# Editing a minibinder against S100 beta

The starting design is a 63-residue, three-helix minibinder. It lays its first helix along a hydrophobic surface of S100 calcium-binding protein beta from percomorph fish, with its third helix alongside.

Target sequence: MTDLETSIATIISVFQKYSEREGDKHKLKKSELKDLLHDELPDLMAHVKDQSALDNLMEGLDADGDSECNFQEFMTFISVVTVCCHEFFEHEEE

Starting design: SELFLMIILGALIIVFGPESEEEQERIFNRLVDKYVDSERIARRARRRFRRAQRFVRRLRRQQ

The two are predicted to dock like this:
Amino acid sequence: MTDLETSIATIISVFQKYSEREGDKHKLKKSELKDLLHDELPDLMAHVKDQSALDNLMEGLDADGDSECNFQEFMTFISVVTVCCHEFFEHEEE
Amino acid sequence: SELFLMIILGALIIVFGPESEEEQERIFNRLVDKYVDSERIARRARRRFRRAQRFVRRLRRQQ
Repeated sequence: MTDLETSIATIISVFQKYSEREGDKHKLKKSELKDLLHDELPDLMAHVKDQSALDNLMEGLDADGDSECNFQEFMTFISVVTVCCHEFFEHEEE
Repeated sequence: SELFLMIILGALIIVFGPESEEEQERIFNRLVDKYVDSERIARRARRRFRRAQRFVRRLRRQQ
């Protein structure tokens, strides 16, 4: 398998690894998403100096009741983070 | 750094937060005001957040 094919399979496998823990095995609960971020994105999370900001936001996002995320929402999140990180190295003036 | 924190928090707000972009912006701006001391970084964070909102809006319309 190519690096790109391996990367795609890995993203799917990581999502399934956490979504299969509890409840609907095709969706991530808030707690499972939090675990995924800490365990699978440790280098990115090391740049987050105030973990309480993340914890407080995750608590607030549950206000509407259903705190589950499907694979498409997960991929949207990955896309936003990836694009933003890629743009980090681009020139960005006022 | 503060910018990386805002990227993660912004992504969480847009993807998992309220559907209203106005409410998303209010939440995000409150976090920037609380956690970002540099006006330069705050402007970059707010600009990237709005760009991310447009990106997600386009993704969702294609589906």

Binder residues I8, A11, L12 and F16 face a patch that includes the target's L33, L44, L57, F77 and V81. All structures and binding effects here are model predictions, so experiments might show otherwise. Each variant is made from the best design so far, called the parent.

## 1. E25R and F55Y

Are E25R and F55Y a good or bad idea for binding? A good idea: predicted affinity rises. Binder Y55 keeps phenylalanine's packing against target S79, V80 and V83 and adds a hydrogen bond to S79. Binder position 25 makes no lasting contact either way, so the new hydroxyl may explain the gain, though neither edit is tested alone. Both carry forward.

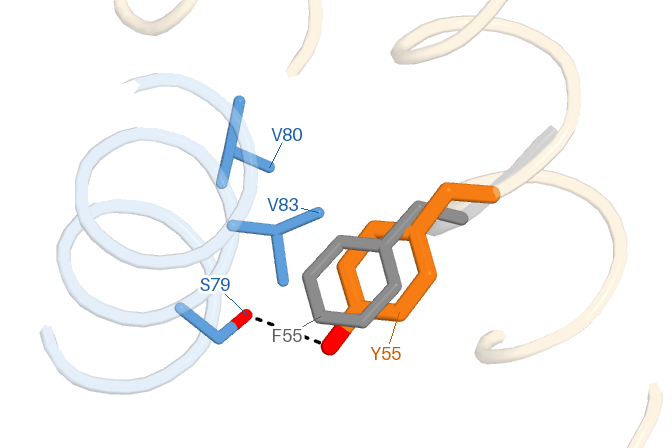
F55Y beside target S79, V80 and V83, with the old side chain gray, the new one orange and target residues blue. The close-ups each come from a single predicted structure, whose polar contacts are dashed; the description keeps to bonds found in a majority of the models.

## 2. I8N and I13E

How do I8N and I13E change engagement with the target? They weaken it sharply in the model, leaving no reliable pose. The parent's I8 rests on target L44 and V81, and its I13 on target L57. Polar replacements would probably shed water there without finding compensating partners. The parent stays.

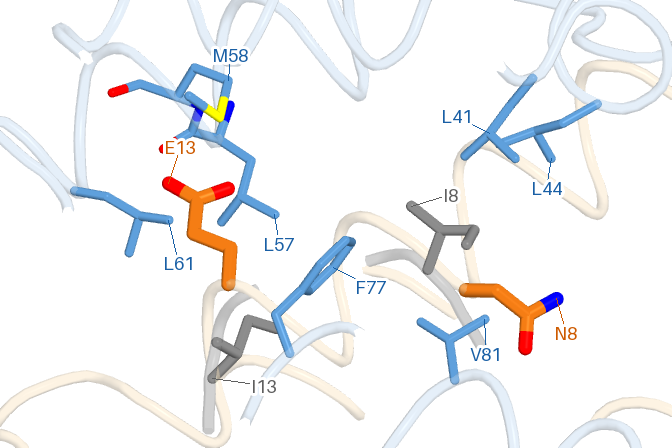
I8N and I13E overlaid on the parent's pose, near target L44, L57 and V81.

## 3. L9K and Y55K

Does the L9K, Y55K variant match, exceed or fall short of the parent's binding? It is predicted to fall far short, with no dependable placement. The parent's L9 covers target L54 and L57, while its Y55 bonds to target S79. Both lysines bring charge to largely nonpolar surfaces, so either could be responsible. Neither is kept.

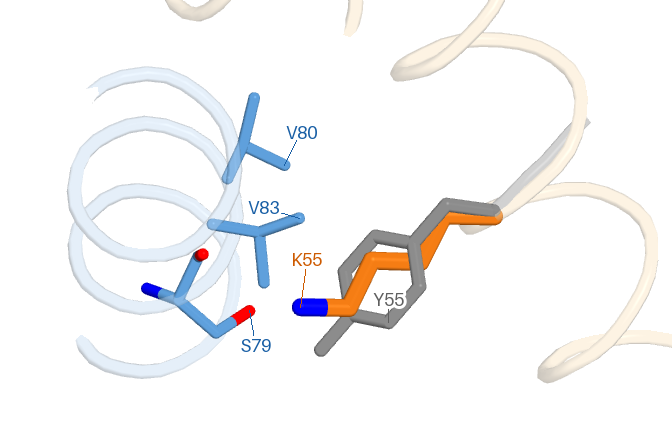
Y55K overlaid on the parent's pose, near target S79, V80 and V83.

## 4. E2Y

With E2Y, does the binder hold on any differently? Not really; the predicted hold is about the same. Neither side chain steadily touches the target, so the ring apparently finds nothing to cover. Binder L59 picks up target T76, without evident benefit. The parent stays.

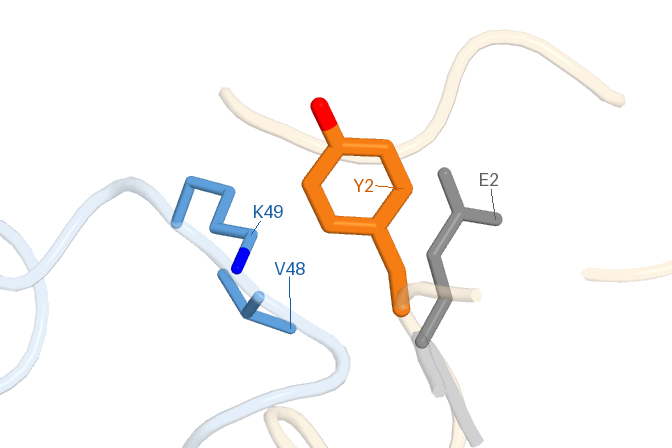
E2Y near target V48 and K49.

## 5. E2D and A11R

Do E2D and A11R help or harm binding? They harm predicted binding severely, and no convincing pose emerges. The parent's small A11 sits against target F77 and V80, where a long, charged arginine probably cannot fit. Binder position 2 has already tolerated a change, making E2D the less likely cause. Both are dropped.

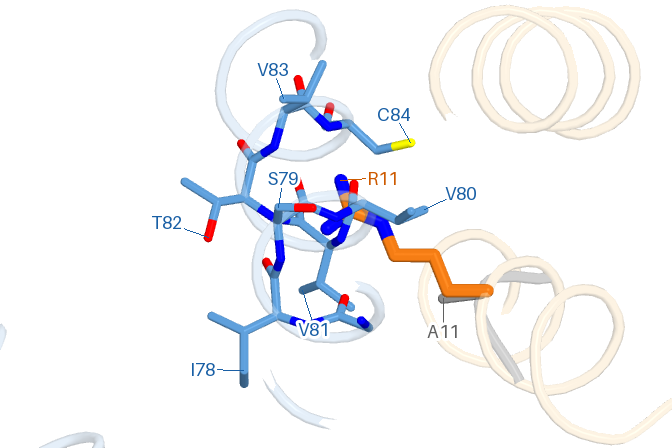
A11R overlaid on the parent's pose, near target F77 and V80.

## 6. F16G

Is F16G a good or bad idea? A bad one: computed binding collapses, and the pose becomes uncertain. The parent's F16 nestles among target L33, C69, E73 and F77. Glycine removes the ring, presumably leaving that pocket empty, and may also loosen the helix end. F16 stays.

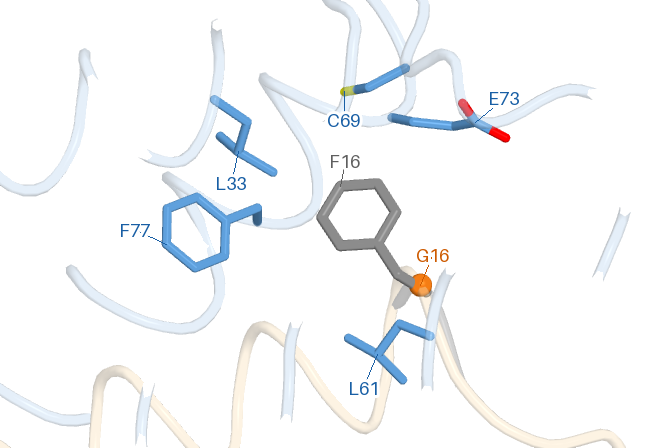
F16G overlaid on the parent's pose, near target L33, C69, E73 and F77.

## 7. L9M and F16Y

What do L9M and F16Y do to engagement? They are predicted to weaken it. Binder M9 keeps target L57 but trades L54 for A53. Binder Y16 hydrogen-bonds to the backbone of target L28 and reaches S67, but leaves E73 and F77. Binder L12 also loses target L37. The new bond seemingly fails to repay the lost packing, though the edits' effects cannot be separated. The parent stays.

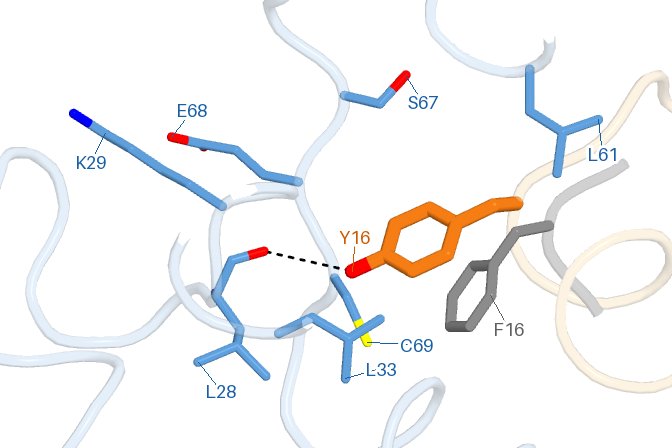
F16Y among target L28, L33, S67 and C69.

## 8. R51E

Does R51E retain, exceed or fall short of the parent's binding? It roughly retains it in the model. Binder R51 only grazes target E87, and glutamate puts a like charge nearby, perhaps screened by water. Meanwhile, binder R48 trades packing on target F88 for a hydrogen bond to H91. The edit is not kept.

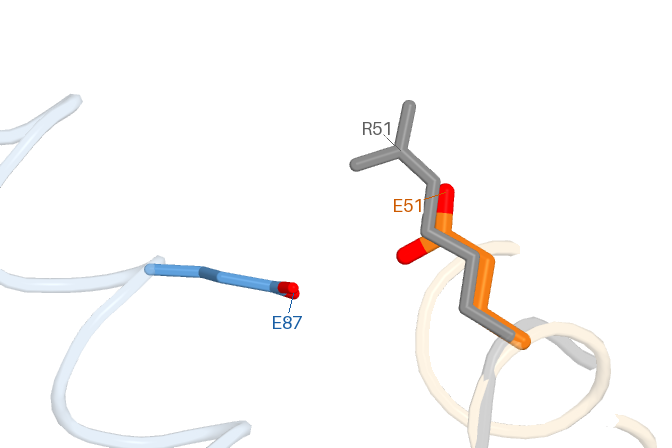
R51E beside target E87.

## 9. L5M and R44Q

If we swap in L5M and R44Q, does the grip change? Hardly, according to the prediction. Binder M5 keeps leucine's contact with target V48 and adds H47. Binder Q44 gives up arginine's faint touch on target F88 and H91. These shifts may be too small to matter, or may cancel. The parent stays.

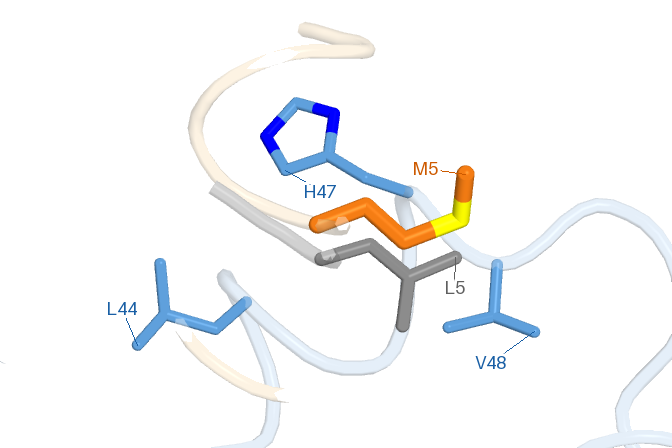
L5M near target L44, H47 and V48.

## 10. I8R and R44Q

Do I8R and R44Q help or harm? They do great harm to modelled binding, leaving no trustworthy pose. R44Q is tolerated in variant 9, which points to I8R. The parent's I8 lies against target L44 and V81, and arginine, like asparagine earlier, seems too polar for that site. Both edits are dropped.

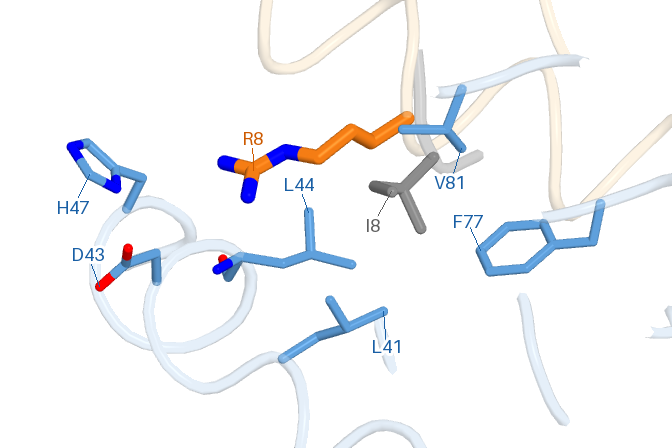
I8R near target L44, F77 and V81.

## 11. L31I and A52I

Is pairing L31I with A52I a good or bad idea? Bad: predicted binding drops. Binder position 31 skims target L57 either way. Binder A52 only brushes target V80 and C84, whereas I52 presses on V80, and nearby binder Y55 loses its packing on target S79. The added bulk may wedge the helix away, though L31I could contribute. The parent stays.

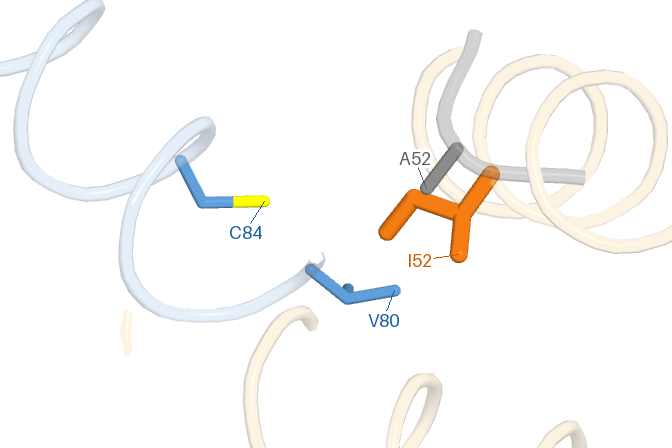
A52I beside target V80 and C84.

## 12. R51Q

How does R51Q affect engagement? Computed engagement is essentially unchanged. The binder's glutamine, like its arginine, scarcely reaches target E87. Positive, negative and neutral side chains all fare alike, suggesting that charge matters little here. R51 stays.

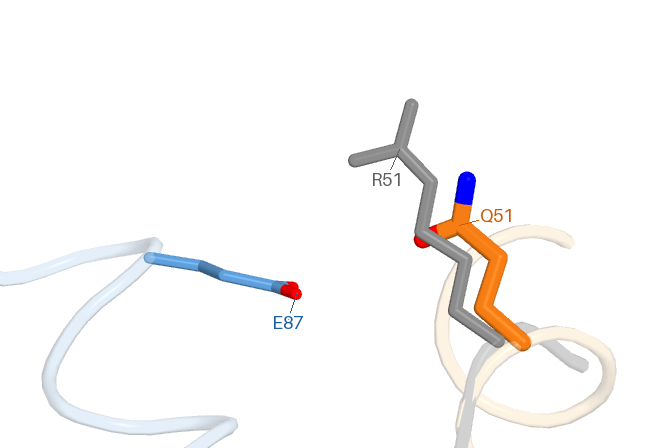
R51Q beside target E87.

## 13. G17P and D37E

Does the G17P, D37E variant match, beat or trail the parent? It trails far behind in predicted binding, with no credible pose. Both positions lie in binder loops: G17 lightly touches target L61, and D37 has no stable partner. Contacts do not explain the loss, though proline may block a turn that glycine allows after the first helix. Neither edit is kept.

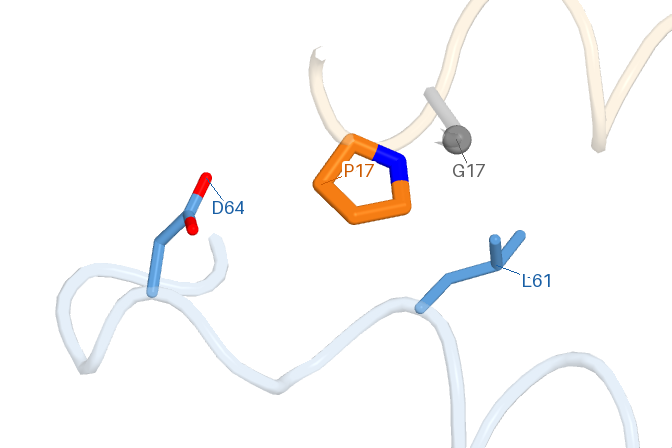
G17P overlaid on the parent's pose, near target L61 and D64.

## 14. L5Y

Does L5Y change the binder's hold? Yes, it is predicted to hold on better. Binder L5 rests only on target V48. Tyrosine also reaches target M45 and A53 and hydrogen-bonds to the backbone of L54, while binder I8 gains target M45 too. A rigid ring with a polar tip appears to suit this site better than leucine or methionine. L5Y carries forward.

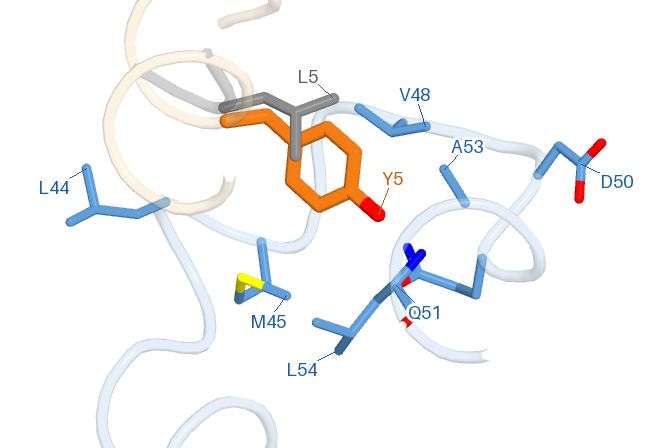
L5Y among target M45, V48, A53 and L54.

## 15. Q24N and R48Q

Do Q24N and R48Q help or harm binding? They help, the model predicts. Binder position 48 exchanges a salt bridge with target E87 for a hydrogen bond to the backbone of C84. Binder R44 gains a bond to the backbone of target F88, and binder I7 packs against target V81. Binder position 24 has no steady contact, so closer seating around Q48 is plausible, though that edit is not isolated. Both carry forward.

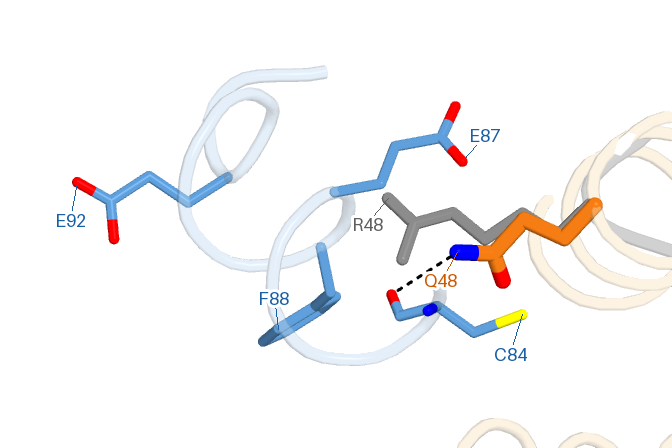
R48Q near target C84, E87 and F88.

## 16. L9P and F16Y

Are L9P and F16Y a good or bad idea? Bad: expected binding falls steeply. The pose shifts, and binder P9 loses target L54 and L57, merely brushing V48. Binder Y16 moves from target L33, C69 and E73 to L61 and F77, and binder Y5 loses target M45 and A53. Proline probably distorts the first helix, although F16Y may share the blame. The parent stays.

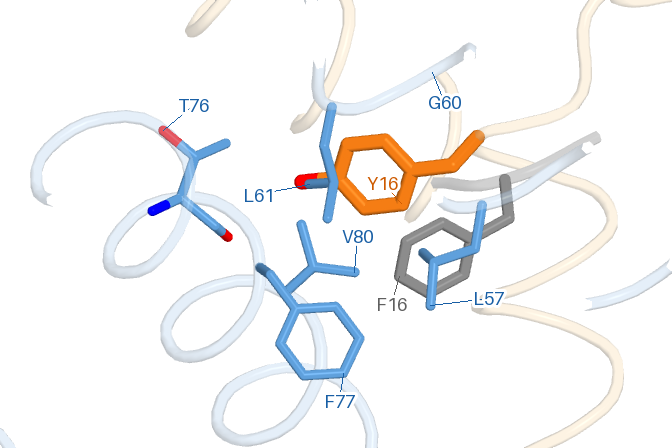
F16Y near target L61 and F77, with the parent overlaid on the variant's pose.

## What this target wants

The best design is variant 15, which carries L5Y, Q24N, E25R, R48Q and F55Y and is predicted to bind far better than the start.

Final design: SELFYMIILGALIIVFGPESEEENRRIFNRLVDKYVDSERIARRARRQFRRAQRYVRRLRRQQ

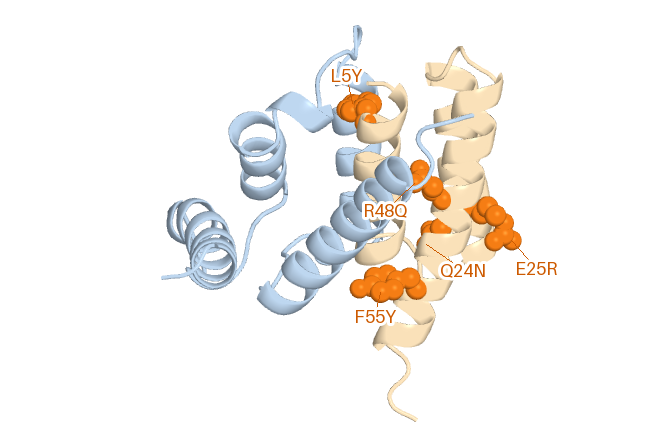
The final complex, with the target pale blue, the binder pale orange and side chains that differ from the start as orange spheres.

The predictions favor an unbroken first helix with a hydrophobic face: aliphatic side chains at binder positions 8, 9, 12 and 13, a small one at 11, and phenylalanine at 16. Around that core, they favor neutral hydrogen-bonding residues: tyrosine at 5 and, less certainly, tyrosine at 55 and glutamine at 48. Binder positions 2 and 51 tolerate the changes tried.

The predictions disfavor designs that put charged or polar groups into the hydrophobic face, remove the ring at binder position 16, add bulk at 52, or place proline at 9 or 17. Apart from removing the ring, these warnings rest on paired edits.